Designing a Minibinder Against a DUF3297 Family Protein

A helical binder often has to satisfy two kinds of chemistry on one surface, and this target site is a clear example. Greasy and aromatic side chains offer places to bury nonpolar groups, but acidic residues lie among them, with a lysine at one edge. A binder that is only greasy leaves those charges unanswered, while one that is only charged wastes the nonpolar patches.

The target is a DUF3297 family protein from Siculibacillus lacustris, and the binder is a minibinder of 94 residues. The structures and binding effects described here are all computed estimates, which only experiment could confirm.

Target sequence: MTDTPIPTEDTAADAAPADAAVAVETPPDRLAADPSSPYFNADFLQRGVGVRFKGVEKFNVEEYCVSESWVRLPVGKGTDRRGRPLLIKLTGDVEVWFK

Starting binder sequence: SEEEEEEEEAFMLRIMRWIITAFRRRLNGKSMPSARAYRRMLRILRRMLRILRKMSRRNRRNRRRARRIRRLIRRLIRRQEAALEEAEEAEEQQ

Predicted starting complex, target first:
Amino acid sequence: MTDTPIPTEDTAADAAPADAAVAVETPPDRLAADPSSPYFNADFLQRGVGVRFKGVEKFNVEEYCVSESWVRLPVGKGTDRRGRPLLIKLTGDVEVWFK
Amino acid sequence: SEEEEEEEEAFMLRIMRWIITAFRRRLNGKSMPSARAYRRMLRILRRMLRILRKMSRRNRRNRRRARRIRRLIRRLIRRQEAALEEAEEAEEQQ
């Protein structure tokens, strides 16, 4: 073994788990567009995920969780100090599909 | 409808910008990615170029955003191709 002190899962996170992610027919339970989030996944995001919240398709969903029944959406055009959109969390039925 | 198409294109362009941001942060970070990680990022970037080619871009604003994003992607691909070659050489010398 090499002298790598960090967990080798850096490679696993980088290597998408992820041939599986490319083949997956259903979007993940939770997905975030914010790269700082542990739920960020570029493979899923680039495929395009449709989100329906309480029966209405939403086009600007920054994060969702199906099992916990919520979405995070931008609030108007406001941003924080780092330029990220201000978000609001709304609870309700969430459906997702790959486009 | 045309309005929905324009919103979907705008959202995809925003997603691509976030992906570019994430990849830049990884490339500027303390730990160097493995060769496998570089190959994954390149695959994603090249796929994004293909998606951009197929966008209708009927909206003038979306056309300008797509052009800017295409330029950023090409710069990032070039940077990563050089880094990948170094990473592959390092692995062969182990």
């Amino acid at each position: 073994m090499t002298d790598t002190p960090i967990p080798t899962e850096d490679t696993a996170a980088d290597a998408a788990p992820a041939d599986a992610a490319v083949a997956v027919e259903t979007p993940p339970d939770r997905l975030a567009a914010d790269p700082s989030s542990p739920y960020f996944n570029a493979d899923f995001l680039q495929r395009g995920v449709g989100v329906r919240f309480k029966g209405v398709e939403k086009f600007n969903v920054e994060e969702y969780c199906v099992s916990e029944s919520w979405v995070r959406l931008p609030v108007g055009k406001g941003t924080d100090r780092r330029g990220r959109p201000l978000l609001i969390k709304l609870t309700g039925d969430v459906e997702v599909w790959f486009k | 409808s045309e309005e929905e198409e324009e919103e979907e294109e705008a959202f995809m362009l925003r997603i691509m910008r976030w992906i570019i941001t994430a990849f830049r942060r990884r490339l500027n970070g303390k730990s160097m990615p493995s060769a496998r990680a570089y190959r994954r990022m390149l695959r994603i970037l090249r796929r994004m170029l293909r998606i951009l080619r197929k966008m209708s871009r009927r909206n003038r604003r979306n056309r300008r955003r797509a052009r800017r994003i295409r330029r950023l992607i090409r710069r990032l691909i070039r940077r990563q191709e050089a880094a990948l070659e170094e990473a592959e050489e390092a692995e062969e010398q182990q």

In the starting model, helix 1 of the binder supplied most of the interface. Its E4 and E8 lay against the target's F59, and E8 also paired with the target's K99 despite sitting near the like-charged E57. Farther along, binder F11 packed on N60 and V61, I15 on A33 and L45, W18 on A33 and E62, I19 on F40 and A42, and A22 on P35 and F40. Helix 2 added R40, in a salt bridge with the target's D43, and I44 and R47, which both met Q46.

The first mutant carried E7→D on helix 1, S34→D in a loop and R36→Q on helix 2. Predicted affinity was essentially unchanged, and the starting design remained the current lead. E7 had only grazed the target's F59, and D7 made no lasting contact; neither loop nor helix 2 position touched the target before or after. Mutations at positions with so little contact would be expected to matter little.

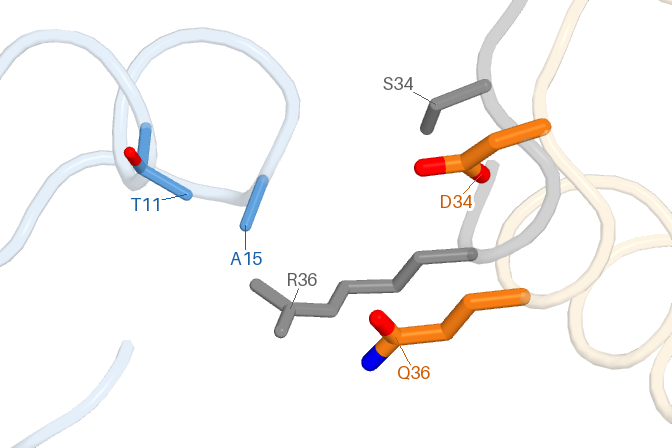
Close-up of S34→D and R36→Q near target residues T11 and A15, with the old side chains in gray, the new ones in orange and the target's residues in blue. These views use one predicted model apiece and draw its polar contacts as dashes; the discussion ignores those that don't recur across predictions.

The next mutant combined F11→L, I15→L and R25→V, all on helix 1. The result was a large predicted loss, so the lead stayed as it was. F11 had packed on the target's N60 and V61, I15 on A33 and L45, and R25 had lightly touched S36. The model could not place the mutant reliably, so its new contacts are unknown. One possible reason is the loss of the aromatic ring at 11 or of the positive charge at 25, but the three mutations were not separated.

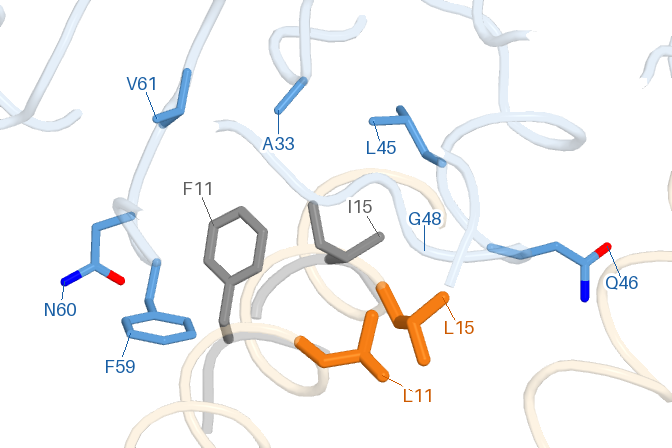
Close-up of F11→L and I15→L, with the mutant laid onto the earlier design's pose, near target residues A33, L45, Q46, G48, F59, N60 and V61.

E4→Y and F11→R on helix 1 were then tried with I51→H on helix 2. The predicted effect was negative, and the lead was kept. E4 had packed on the target's F59, F11 on N60 and V61, and I51 had made slight contact with Q46. Again no dependable placement emerged. Arginine at 11 would put a charge where a nonpolar ring had been, a plausible source of trouble, though the other two changes may have contributed.

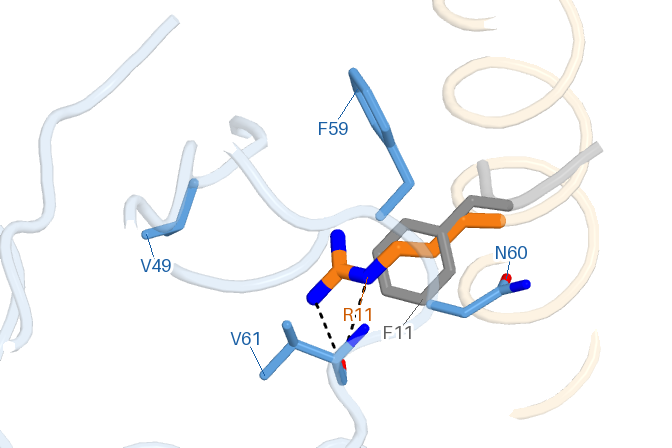
Close-up of F11→R near target residues V49, F59, N60 and V61.

Another triple mutant carried E7→L and F11→Y on helix 1 and Q80→L on helix 3. Predicted affinity increased, and this mutant became the current lead. L7 now packed on the target's F59, which E7 had only grazed. Y11 kept the packing on N60 and V61, added F59, and hydrogen-bonded to the backbone of V61. Position 80 touched nothing in either design. More nonpolar contact with F59 probably helped, but this mutant alone cannot divide the credit.

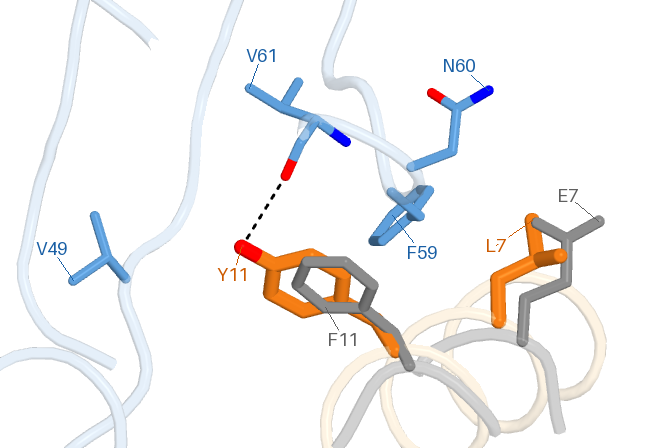
Close-up of E7→L and F11→Y near target residues V49, F59, N60 and V61.

Position 7 was next changed by itself, L7→S. The mutation was computed to be unfavorable, and the lead kept its leucine. Where L7 had packed on the target's F59, S7 made no steady contact. Serine is smaller and more polar, so the likely cost was that nonpolar contact. The result also suggests that leucine contributed to the preceding gain.

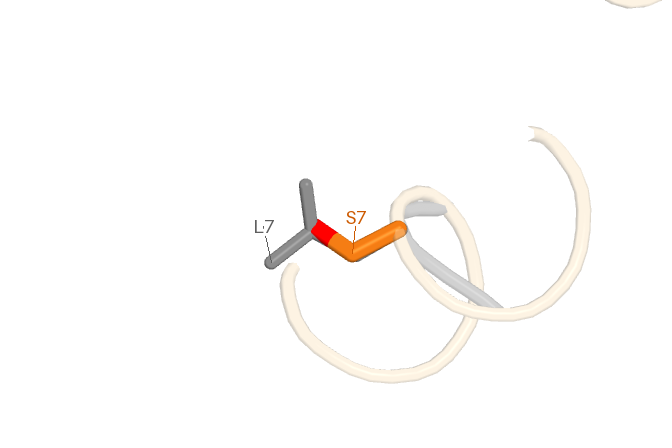
Close-up of L7→S, with the old binder laid onto the new pose and no target residue close enough to be drawn.

A single mutation toward the far end of helix 1, R25→M, followed. It brought a large predicted loss and was not carried forward. R25 had made only slight contact with the target's S36, and the mutant could not be placed with confidence. Methionine is long but uncharged, so the loss of positive charge may matter. Still, so faint a contact does not account for so large an effect.

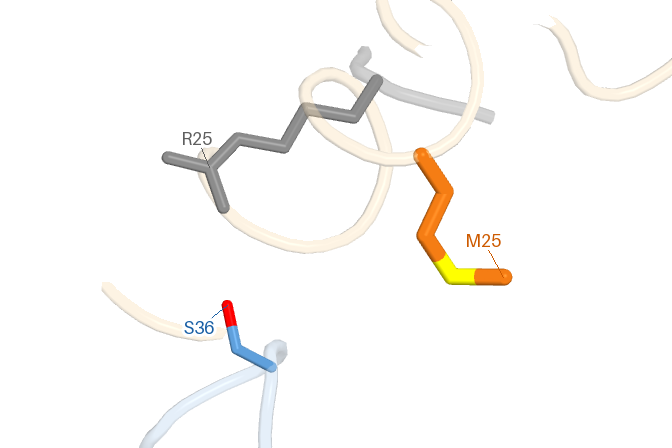
Close-up of R25→M, with the mutant laid onto the earlier design's pose, near target residue S36.

The next mutant, A22→G, altered a helix 1 position facing the target's P35 and F40. The predicted effect was positive, and G22 entered the current lead. Alanine had packed on both residues, whereas glycine only just touched P35. The contact count therefore does not explain the gain, particularly since glycine usually makes a helix more flexible. Relief of crowding by the smaller residue is one possibility.

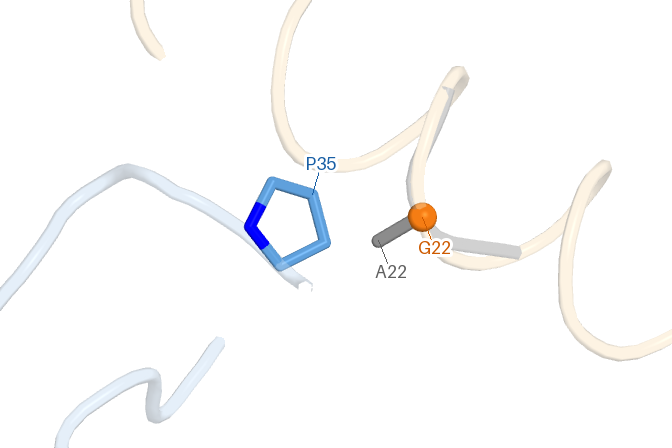
Close-up of A22→G, with the old binder laid onto the new pose, near target residue P35.

Two positions along the helix, R24→T was tested. Predicted affinity decreased, and R24 was retained. Neither side chain touched the target, but the modelled pose shifted. With the shift went the salt bridge from binder R14 to the target's E62, the packing of I19 on Q46 and the hydrogen bond from R25 to S36. The harm thus appears to be indirect, and the contacts do not show what caused the shift.

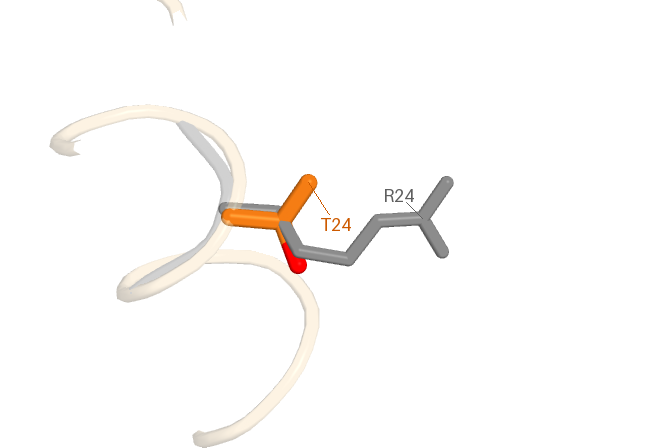
Close-up of R24→T, with the old binder laid onto the new pose and no target residue close enough to be drawn.

Position 7 was then revisited with L7→F. A large predicted loss followed, and leucine stayed in the lead. L7 had packed on the target's F59, while the phenylalanine mutant had no reliable placement. Two aromatic rings might have been expected to pair well, yet the result was poor. Perhaps the bulkier side chain fits badly here.

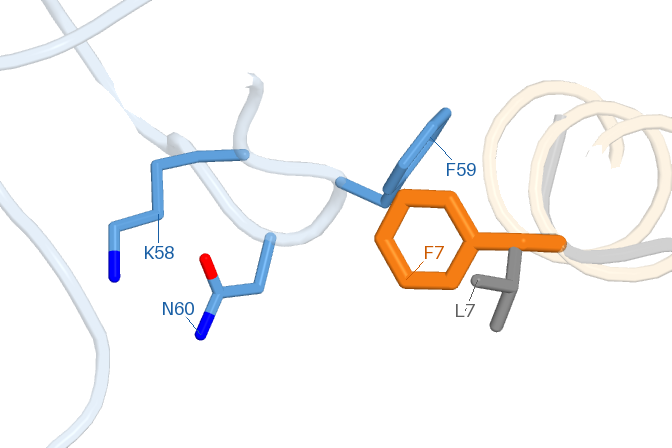
Close-up of L7→F, with the mutant laid onto the earlier design's pose, near target residues K58, F59 and N60.

T21→E put an acidic residue on helix 1 at a position without target contact. The computed effect was unfavorable, and T21 was kept. E21 made no steady contact either, though W18 lost its packing on the target's A33. The new negative charge may be unwelcome on a surface rich in acidic groups, but the contacts offer only a partial explanation.

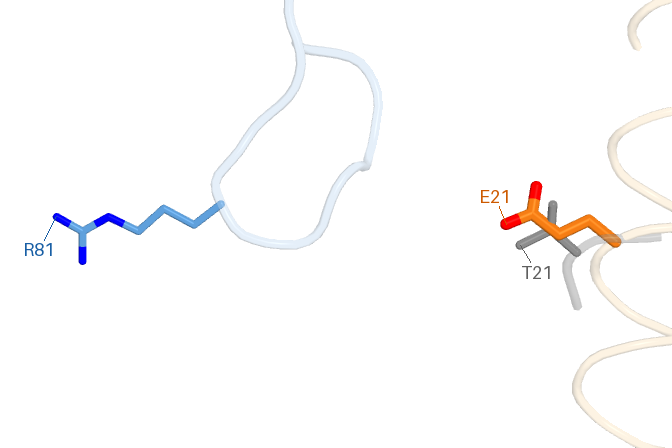
Close-up of T21→E near target residue R81.

The mutant after that changed three helix 1 residues together: R14→Y, I15→F and W18→F. Predicted affinity dropped sharply, and the lead did not change. R14 had formed a salt bridge with the target's E62, I15 had packed on L45, and W18 had packed on A33 and hydrogen-bonded to E62. The mutant side chains could not be placed with confidence. Fewer polar partners for E62 could be part of the problem, but the individual effects remain unresolved.

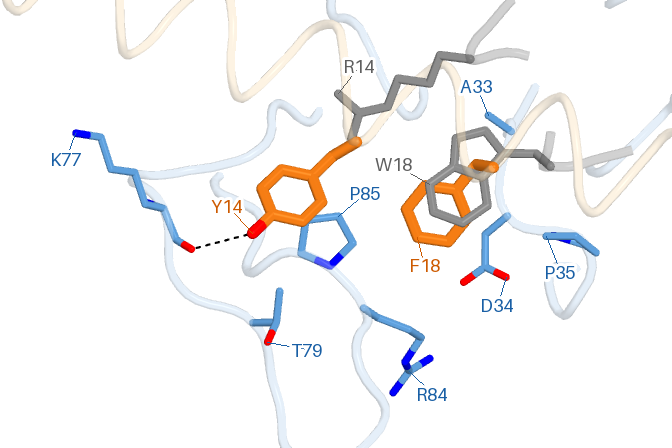
Close-up of R14→Y and W18→F near target residues A33, D34, P35, K77, T79, R84 and P85.

Position 18 was next changed alone, W18→K. This produced a large predicted gain, and K18 joined the current lead. Lysine kept the packing on the target's A33 and replaced tryptophan's hydrogen bond to E62 with a salt bridge. R14 gave up its own salt bridge with E62 in the process. A positive charge beside the acidic E62 is a reasonable explanation for the gain.

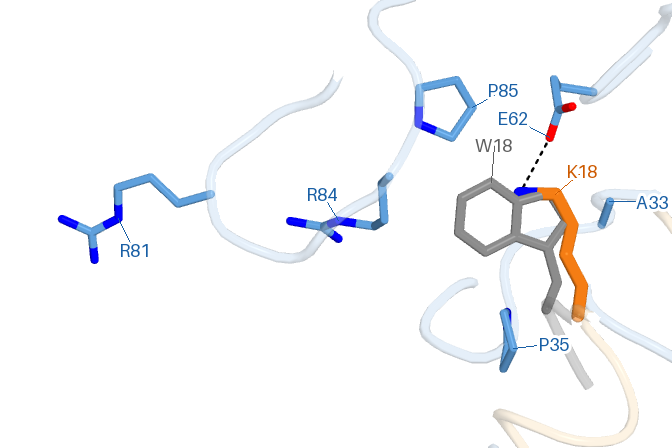
Close-up of W18→K near target residues A33, P35, E62, R81, R84 and P85.

On helix 2, I44→A shortened a nonpolar side chain. It was a predicted loss, and I44 stayed. Isoleucine had packed on the target's A42, D43 and Q46, while alanine lost A42 and only skimmed the other two. The smaller side chain probably buries too little nonpolar surface.

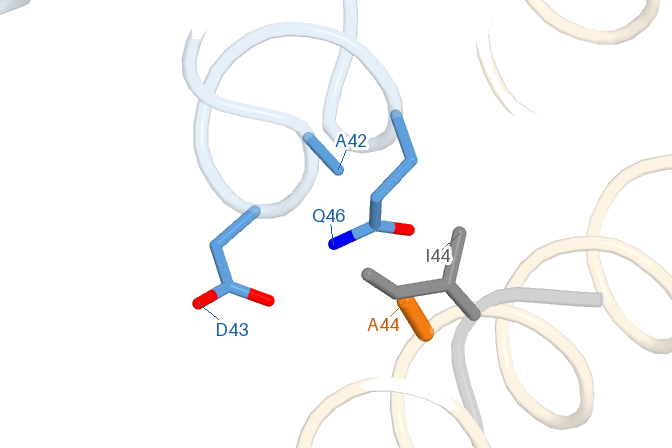
Close-up of I44→A near target residues A42, D43 and Q46.

E4→Q, near the start of helix 1, exchanged a charged side chain for a neutral one of similar size. Predicted affinity barely moved, so the lead retained E4. Both residues packed on the target's F59, and Q4 added a hydrogen bond to E57. That extra contact brought no visible benefit, which suggests that the shared packing matters more than the charge at this position.

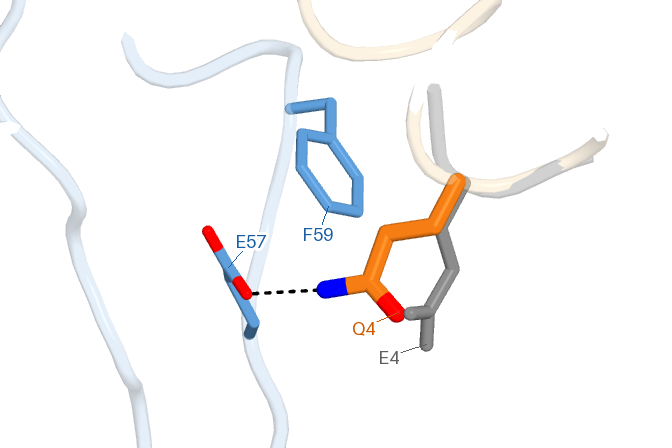
Close-up of E4→Q near target residues E57 and F59.

The following mutant joined L7→F and E8→K on helix 1 to R47→Y on helix 2. It was computed to be strongly unfavorable, and the lead remained unchanged. F7 still packed on the target's F59, and Y47 on Q46, as their predecessors had. K8 kept its contact with F59 but lost E8's salt bridge and packing with K99. Placing lysine near a like-charged lysine may have hurt, although L7→F had already been damaging alone.

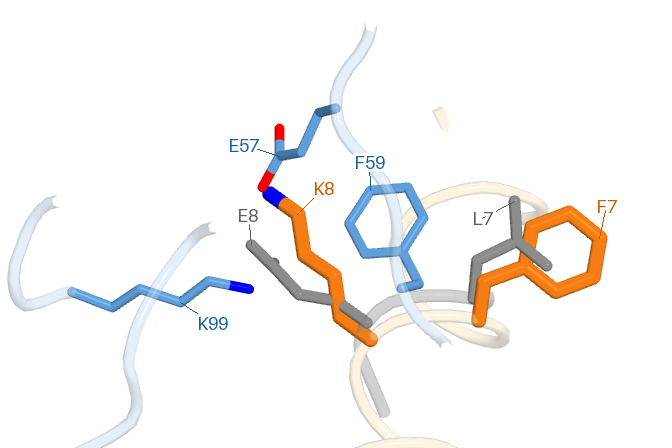
Close-up of L7→F and E8→K near target residues E57, F59 and K99.

Y11→F removed a single hydroxyl group from helix 1. Predicted affinity stayed level, and Y11 was kept. The hydrogen bond to the backbone of the target's V61 disappeared, but F11 packed on F59, N60 and V61. Elsewhere, M12 gained packing on Q46 and R14 lost a hydrogen bond to the backbone of F59. The aromatic ring seems to matter more than the hydroxyl.

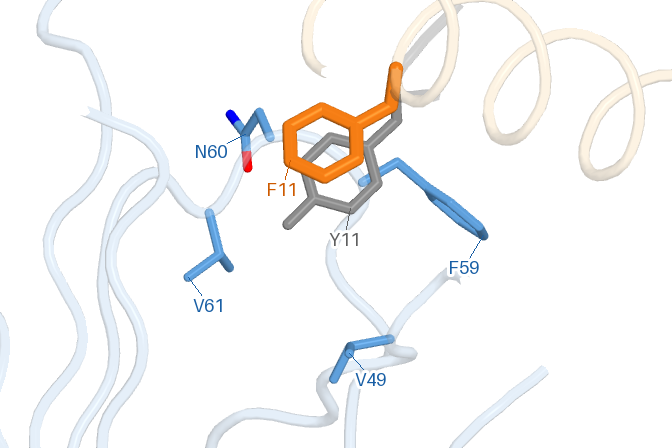
Close-up of Y11→F near target residues V49, F59, N60 and V61.

The mutations ended there, leaving the lead established by W18→K as the overall best. It differs from the start by E7→L, F11→Y, A22→G, W18→K and Q80→L, and its predicted affinity is far higher.

Final binder sequence: SEEEEELEEAYMLRIMRKIITGFRRRLNGKSMPSARAYRRMLRILRRMLRILRKMSRRNRRNRRRARRIRRLIRRLIRRLEAALEEAEEAEEQQ

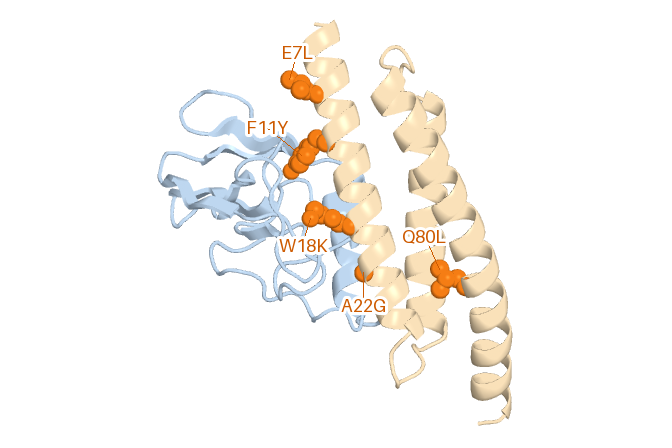
The whole final complex, with the target in pale blue, the binder in pale orange and the side chains that differ from the start as orange spheres.

What this target wants, as far as the predictions show, is a helix that alternates nonpolar contact with well-placed charge. Against F59, they favor leucine at binder position 7: serine was too small and polar, and phenylalanine did poorly both alone and in combination. Position 11 favors an aromatic ring, with tyrosine and phenylalanine nearly equivalent; leucine and arginine appeared only in losing combinations. Position 4 tolerates glutamate or glutamine.

Near A33 and E62, position 18 favors lysine, which combines contact with a complementary charge. Position 25 favors arginine, since methionine alone was costly and valine failed alongside other changes. Position 22 favors glycine over alanine for reasons that remain unclear. On helix 2, I44 supplies nonpolar bulk that alanine cannot replace. R40 and R43 form modelled salt bridges with the target's D43 and D19, but neither was tested.

The predictions advise against uncharged replacements at 25, added acid at 21 and threonine at 24, even though 21 and 24 do not touch the target. Keeping E8 opposite K99 and isoleucine at 15 is sensible, but less certain, because changes there were tried only in groups.